The target was the outer membrane lipoprotein carrier protein LolA from Brevibacillus invocatus.

Target sequence: MAASATQNQNQNQNQTQTARLIEEILAKKRVPVYAECTSTVYQFNFNRYDITKLIYWDNTANGLYRDEASTMSDGPVHQVVSKDGKTTIYKVGDPRAIVYPAPTTFAASIDPVYNLNKLKATTDITLAGEEQISNRPTYHFVGKGKAVPIPPNMPVLEASKNRKYPDLELWIDKETGIVMKSKGDHFETLVTKLDVAPPFAPDTFTLTLPQGVKTVTQEDLMKEEQAKQTP

Starting nanobody, numbered sequentially along the chain: QVQLQESGGGLVQAGGSLRLSCAASGSDISGHVVGWYRQAPGKQRELLASIKDIFRTRYADSVKDRFTISRDNAKNTVYLQINSLKPEDTAVYYCNSADVDNGYVLFEYWGQGTQVTVSS

Modelled complex:
């Protein structure tokens, strides 16, 4: 009884400490960052592949975002969320850039709010400790996936019984709250360089297109699809 | 939580075409990677196509000349145009929407499927 009560009290204190720490991270004042990030991924029937990103994120109230992403077979694709809330996407060498009238991308790989809220919603969280990632001190959170009910319309697959959310680990930068490393069932990401409050160029969030590149909209693309189907 | 509903299947003669739709509700999937799969009786489910955006689409070699994946973010919907259909294309077609946190599938959402039957 005494050992049981002490164990329960320590467990409650650890859970409270972890929850408090997460709320402190979520409440941190946001500062702009530049990050270099690598991810190792496999997906569908494709081979494992790596993604390299250069990330420019003014994570203040403006929501300005840019990345430049490459894989071994697809590269590089630039995407920018500009001040007017539009998203421009351009694959280097393509004669066209596409513009969406809304943000269609964000700093998912490094954003503490997105990642910690996902961790909270889908896992039972343990603070595993602290460690250095890319020469920066971090908190290491380990999330064990919670059980999830099978939706009535889900196809009956090999994973139909006792379905769980995936396990997820996050390494959160103590100073900034930036996700420096993440790991799940089919991926690992690593921020290899983080510049805090860098001097962004004036045109960082206004994707400058090469001469001759034409801007197209979703509507333009749908009209092209319809024209191809009409004899 | 995302829920997916496939539609557009049916019976079609060989050489015909269908447009499959994957409509999402519950959350905006504009940033997701959406894939189309099929499963014929007695066979494993196979990936046919996936889309993140017009620059980041992938196709299985078996269908790349006949199938086209596209998306309309305003309707929260992804399409698979399937042309020049053959009897071997007969299968249940499923869509899958994947949250691409950090360039990977973190959460998968599957629809119930839509039957495509191609008669000779």
């Amino acid at each position: 009884m005494a050992a049981s009560a002490t164990q329960n009290q320590n467990q409650n204190q650890n859970q409270t400490q972890t929850a408090r720490l997460i709320e402190e991270i979520l409440a941190k004042k946001r500062v702009p960052v530049y990050a270099e990030c690598t991810s190792t991924v496999y997906q569908f029937n494709f081979n494992r592949y790596d993604i390299t990103k250069l990330i420019y994120w003014d994570n203040t109230a403006n929501g300005l975002y840019r990345d430049e992403a490459s894989t071994m077979s697809d590269g590089p694709v630039h995407q920018v969320v500009s001040k007017d809330g539009k998203t421009t996407i351009y694959k280097v060498g393509d004669p066209r850039a596409i513009v969406y009238p809304a943000p269609t991308t964000f700093a998912a790989s490094i954003d503490p709010v997105y990642n910690l809220n996902k961790l909270k919603a889908t896992t039972d969280i343990t603070l595993a400790g602290e460690e250095q990632i890319s020469n920066r001190p971090t908190y290491h959170f380990v999330g064990k996936g919670k059980a999830v009910p099978i939706p009535p319309n889900m196809p009956v697959l090999e994973a139909s019984k006792n379905r769980k959310y995936p396990d997820l680990e996050l390494w959160i930068d103590k100073e900034t709250g930036i996700v420096m490393k993440s790991k799940g069932d089919h991926f690992e990401t690593l921020v290899t360089k983080l510049d805090v409050a860098p001097p962004f160029a004036p045109d960082t969030f206004t994707l400058t297109l090469p001469q001759g590149v034409k801007t197209v909209t979703q509507e333009d693309l749908m009209k092209e699809e319809q024209a191809k189907q009409t004899p | 939580q995302v829920q997916l509903q496939e539609s557009g299947g049916g019976l079609v003669q060989a050489g015909g075409s269908l447009r499959l739709s994957c409509a999402a509700s519950g959350s905006d999937i504009s940033g997701h990677v959406v894939g189309w799969y099929r499963q014929a009786p007695g066979k494993q489910r196979e990936l046919l196509a996936s889309i993140k955006d017009i620059f980041r689409t992938r196709y299985a070699d078996s269908v790349k000349d006949r199938f086209t994946i596209s998306r309309d973010n305003a309707k929260n919907t992804v399409y698979l145009q399937i042309n020049s259909l053959k009897p071997e294309d007969t299968a249940v077609y499923y869509c899958n929407s994947a949250d691409v946190d950090n360039g990977y599938v973190l959460f998968e959402y599957w629809g119930q499927g839509t039957q495509v039957t191609v008669s000779s």

All structures and binding outcomes described here were predicted by computer rather than measured.

The first trial combined I54V, R58K and D101T, and there was reason to expect much weaker binding than from the starting design. In CDR2 of the binder, I54 had rested against the target's I98 and L221, while R58 had lain on target F46 and formed a salt bridge with D74. In CDR3, D101 had hydrogen-bonded to target Y114 and paired with K118, a charge pairing that threonine cannot make. The variant found no reliable pose, and no single swap could be blamed.

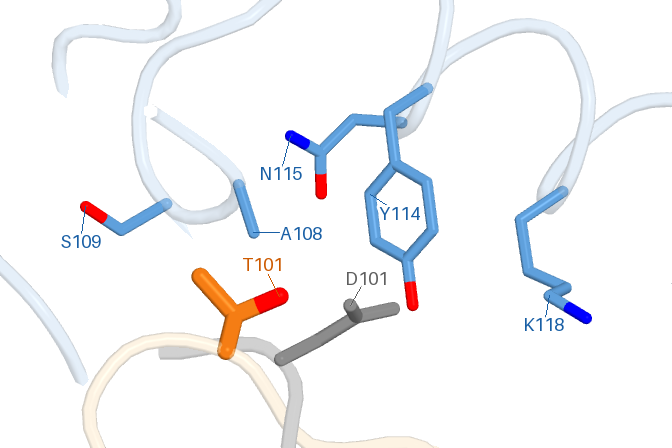
The D101T swap near target Y114 and K118, with the old side chain in gray, the new one in orange and target residues in blue. Dashes in these pictures mark polar contacts in a single prediction; only those that persist from model to model count as bonds in the text.

In the second trial, F55W appeared to leave the binder far worse at binding in the model. This CDR2 phenylalanine had nestled against the target's V77, I89, Y90, K91 and D94. With tryptophan the complex could not be placed with confidence, perhaps because the larger ring did not fit that surface.

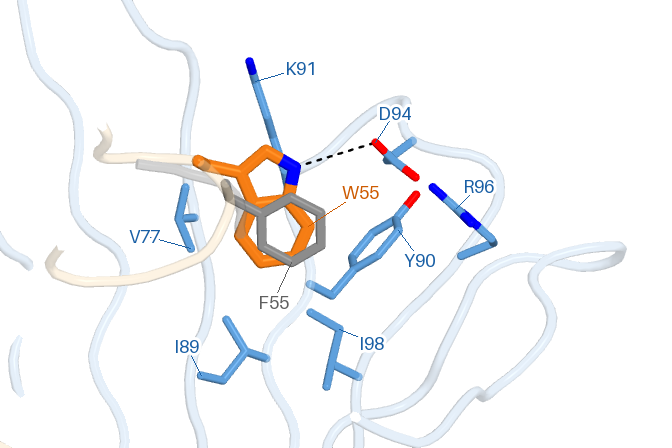
The F55W swap with target V77, I89, Y90, K91 and D94.

For the V105A variant of the third trial, predicted binding was far stronger than the working design's. The CDR3 valine had only grazed target Q43, and the alanine only grazed F187, but the whole pose shifted. The binder's framework L47 gained packing on target Q43 and a backbone hydrogen bond to N45, and binder R58 reached target Y49. The smaller side chain may have let the nanobody settle more favorably, and the swap was carried forward.

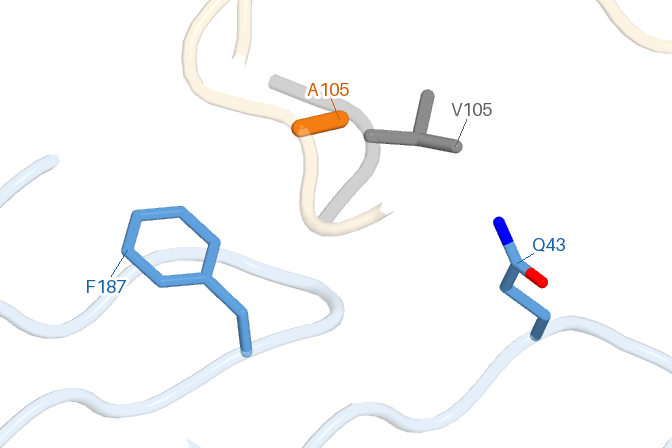
The V105A swap with target Q43 and F187.

The fourth trial's K52N form was predicted to perform far worse than the working design. The CDR2 lysine had made only glancing contact with target Q79, yet asparagine left no dependable pose. So light a contact did not explain the loss.

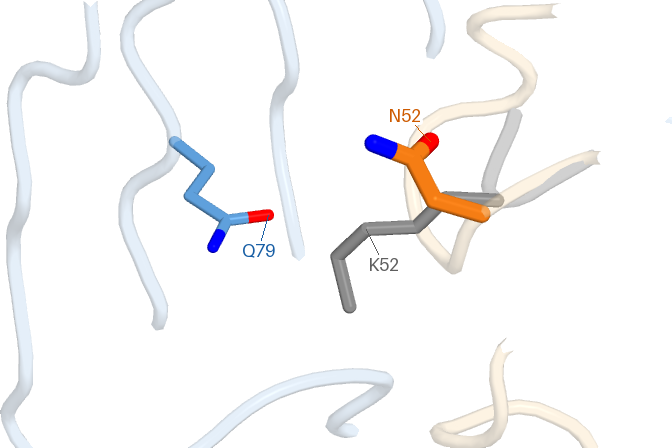
The K52N swap near target Q79, with the variant laid onto the earlier design's pose.

The fifth trial joined D53E, R58G and Y59S, all in CDR2, and the variant performed far worse in the model. Binder D53 had packed against target I89, R58 had covered F46 and Y49, and Y59 had brushed F46. No credible complex emerged. Removing the long arginine from its aromatic partners was a plausible cause, although the swaps were not separated.

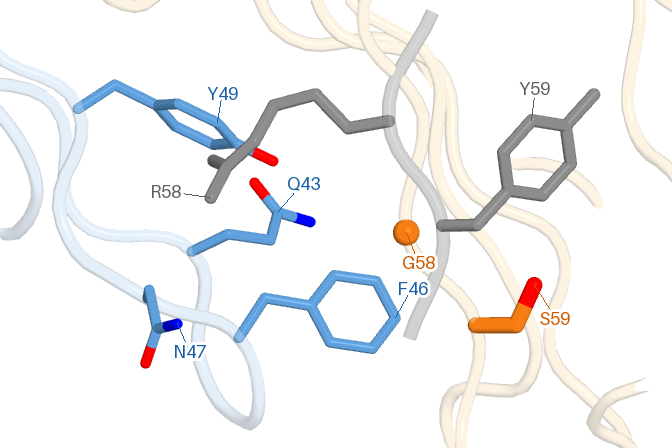
The R58G and Y59S swaps with target F46 and Y49.

Relative to the working design, R56E in the sixth trial made the predicted interaction much weaker. This CDR2 arginine had lain along target V77 and hydrogen-bonded to Q79. Glutamate is shorter, oppositely charged and unable to donate a side-chain hydrogen bond, any of which might explain why the pose became uncertain.

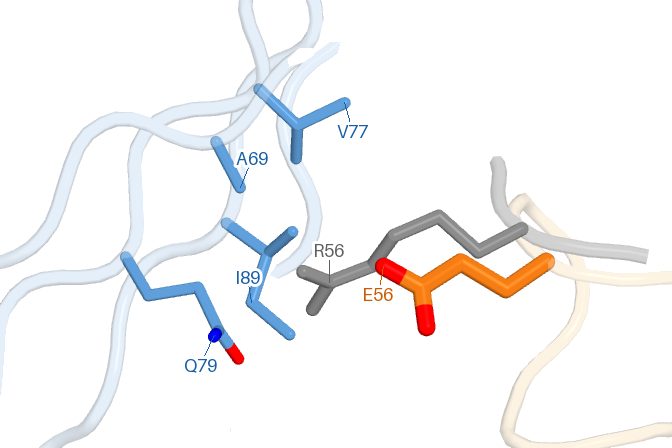
The R56E swap with target V77 and Q79.

The seventh trial introduced H32F, and there was reason to expect stronger binding. The CDR1 histidine had held no steady contact, whereas phenylalanine lightly touched target Y114. A less polar ring may have suited this aromatic neighbor, though the contact was too slight to be a full explanation. F32 joined A105 in the working design.

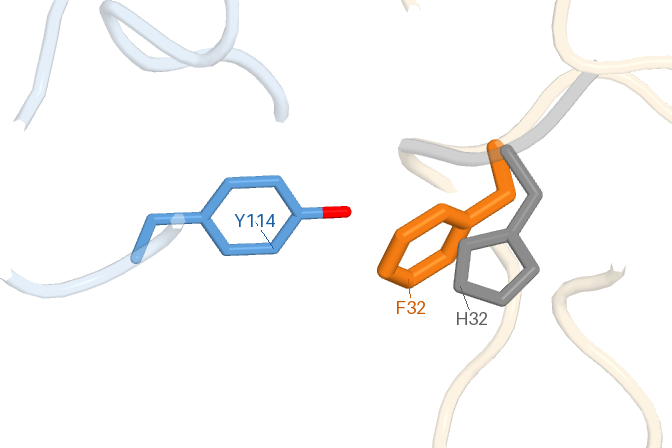
The H32F swap beside target Y114.

In the eighth trial, R56W appeared to leave the modelled binder far worse at binding. Tryptophan packed against target I51 and T71, and binder W110 picked up target F44, but the arginine's contacts with V77 and Q79 were gone. Taken with R56E, this suggested that the site favored a long, flexible hydrogen-bond donor over either an acid or a bulky ring.

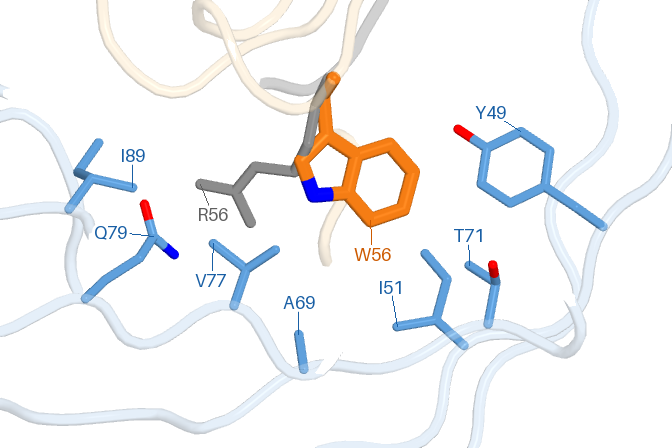
The R56W swap with target I51, T71, V77 and Q79.

For F55R, in the ninth trial, binding was expected to be much weaker than the working design's. The phenylalanine had been seated on target I89, Y90, K91 and D94, and arginine gave no trustworthy pose. A flexible, charged side chain was probably a poor substitute for the flat, nonpolar ring.

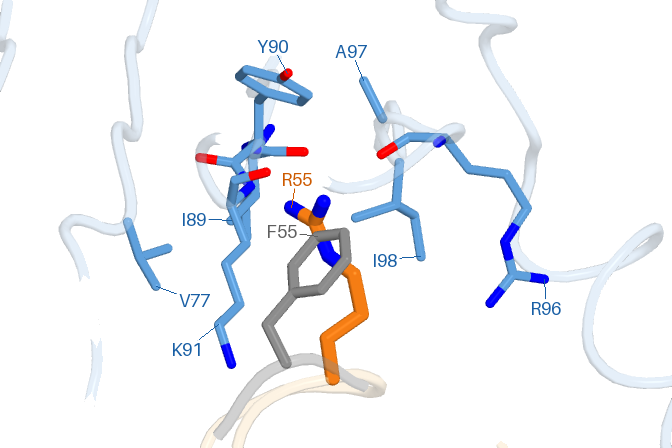
The F55R swap near target I89, Y90 and K91, with the variant laid onto the earlier design's pose.

The D28T form of the tenth trial was predicted to perform on a par with the working design and was not kept. Neither residue at this CDR1 position engaged the target steadily. Elsewhere, binder D101 gained a backbone hydrogen bond to target S109 and binder E108 met target P166, without evident benefit.

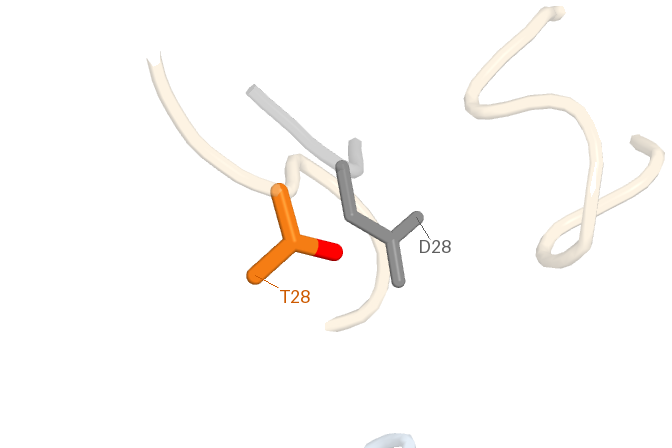
The D28T swap, with no target residue close enough to be drawn.

The eleventh trial brought together R56F, A105P and E108D, and the variant performed far worse in the model, with no settled pose. Binder R56 had held target V77 and Q79, and A105 had skimmed K118 and P166. In CDR3, E108 had hydrogen-bonded to target Y165 and, through a backbone contact, to R163. Losing R56 had already proved costly, but proline's rigidity or aspartate's shorter reach could also have contributed.

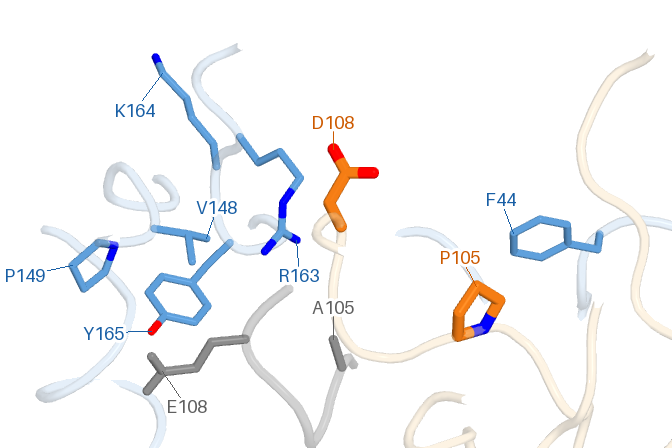
The E108D and A105P swaps near target R163 and Y165, with the variant laid onto the earlier design's pose.

Relative to the working design, G31D, F32Y and A105V in the twelfth trial made the computed interaction much weaker. Binder position 31 still just reached target T104, but positions 32 and 105 lost their light contacts. Binder D53 also left target I89, while binder E46 and F55 gained target N45 and I98, respectively. Restoring valine reversed an earlier large gain and was a likely contributor, although the CDR1 swaps may have shared the cost.

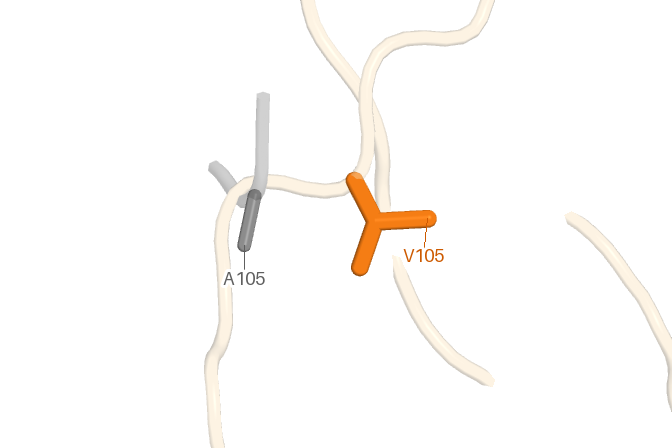
The A105V swap, with no target residue close enough to be drawn.

With A98V, the thirteenth trial, there was reason to expect neither stronger nor weaker binding. The CDR3 alanine's backbone hydrogen bond to target Q43 gave way to a faint touch. New framework packing, of binder Y79 on target M222 and binder Q81 on target Q229, may have offset this. Alanine was retained.

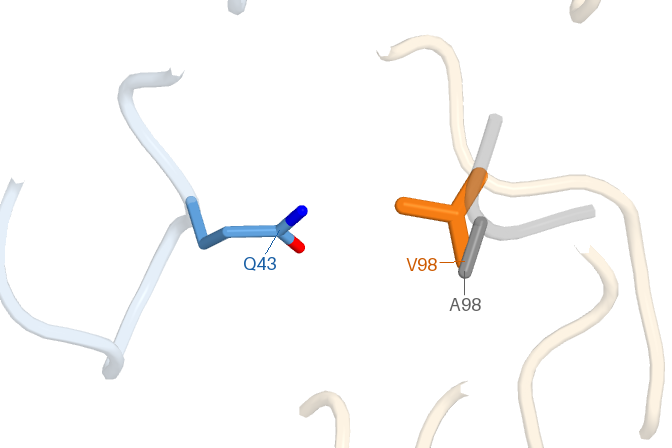
The A98V swap beside target Q43.

In the fourteenth trial, G31L, I54E and F107D together appeared to leave the modelled binder better at binding, and all three were carried forward. Where glycine had scarcely reached target T104, leucine packed on T104, T105 and F106. Isoleucine 54 had touched only target L221, whereas glutamate lay against I98 and L221 and hydrogen-bonded to Y100 and Q218, its carbon stem and polar tip apparently suiting this mixed surface. Position 107 had no steady contact in either form.

Elsewhere, binder F55 gained target I98 and binder N73 formed hydrogen bonds with target Q218, while framework contacts with target M154 and L157 were lost. The improvement could be credited only to the swaps as a set.

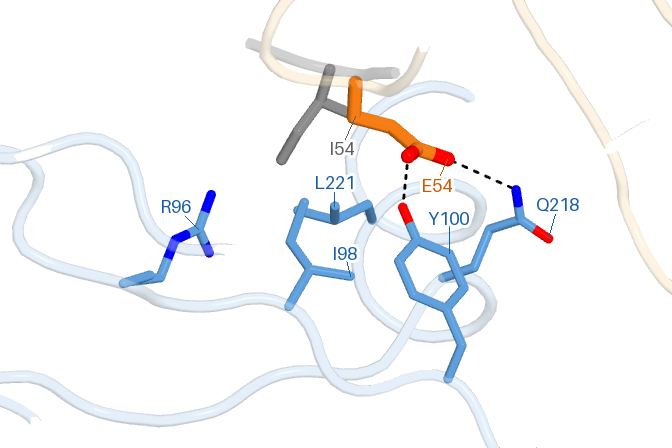
The I54E swap with target I98, Y100, Q218 and L221.

The fifteenth trial applied F55R to this new working design, and binding was expected to be weaker. The arginine formed a salt bridge with target D94, hydrogen-bonded to the backbone of R96 and kept contact with I98. However, it gave up the ring's packing on I89, Y90 and K91 and sat near the positive charge of R96. The penalty was smaller than before, but the polar contacts apparently did not repay the lost packing.

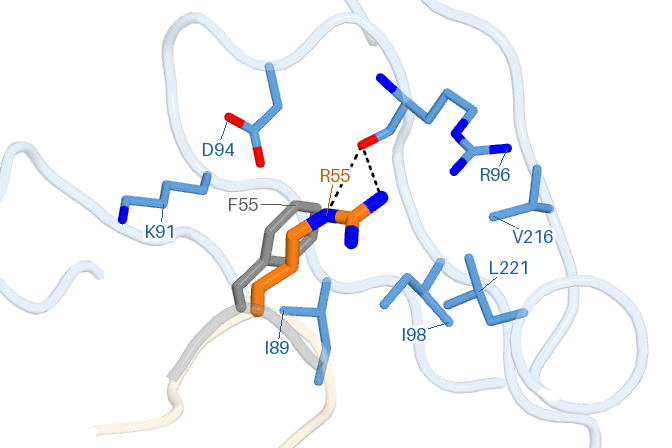
The F55R swap with target I89, K91, D94, R96 and I98.

The sixteenth trial's form, carrying D99E, D101E and Y104G in CDR3, was predicted to perform about as well as the working design and was not adopted. Binder position 99 traded target Y114 and K118 for a hydrogen bond to Y49. Position 101 kept its salt bridge with target K53 and a hydrogen bond to S109, and no longer lay near the like charge of D67. Glycine gave up the tyrosine's packing on target V41 and Q43 and merely brushed Y114 and K118, while binder V100 moved from target F106 to F187. The loop seemed able to adopt another, comparable arrangement.

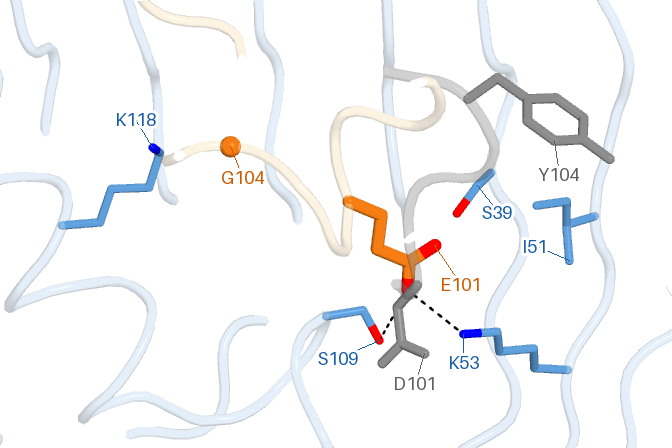
The D101E and Y104G swaps with target K53, S109 and K118, with the old binder laid onto the new pose.

The best design overall was therefore that of the fourteenth trial, carrying G31L, H32F, I54E, V105A and F107D. It had a confidently modelled interface and was predicted to bind far better than the starting nanobody.

Final sequence: QVQLQESGGGLVQAGGSLRLSCAASGSDISLFVVGWYRQAPGKQRELLASIKDEFRTRYADSVKDRFTISRDNAKNTVYLQINSLKPEDTAVYYCNSADVDNGYALDEYWGQGTQVTVSS

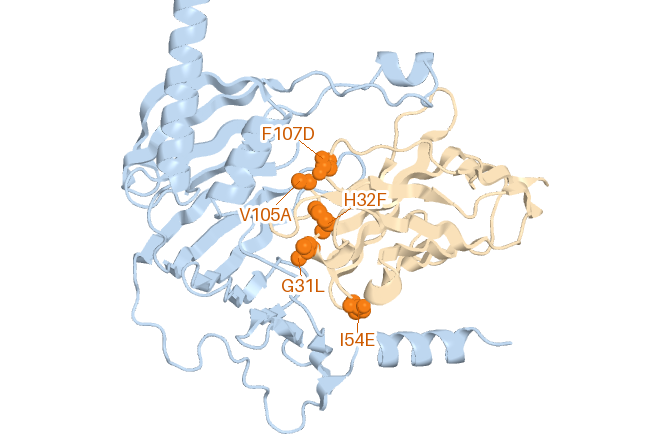
The final complex, with the target in pale blue, the binder in pale orange and the side chains that differ from the start as orange spheres.

The predictions favored a binder anchored through CDR2, with phenylalanine at 55 on the target's I89 to K91 stretch and arginine at 56 reaching V77 and Q79. They also favored keeping K52, for reasons the contacts left unclear. Less certainly, since they were tested only in combination, they supported R58 against target F46 and Y49, a glutamate at 54 reaching Y100 and Q218, and a leucine at 31 against T104 to F106. Phenylalanine was preferred to histidine at 32.

In CDR3, the predictions favored a small alanine at 105. Acidic residues at 99 and 101 paired with target K118 and K53 in the best design, although this part of the loop tolerated some rearrangement. The changes to avoid were tryptophan or arginine at 55, an acid or bulky ring at 56, asparagine at 52 and a return to valine at 105.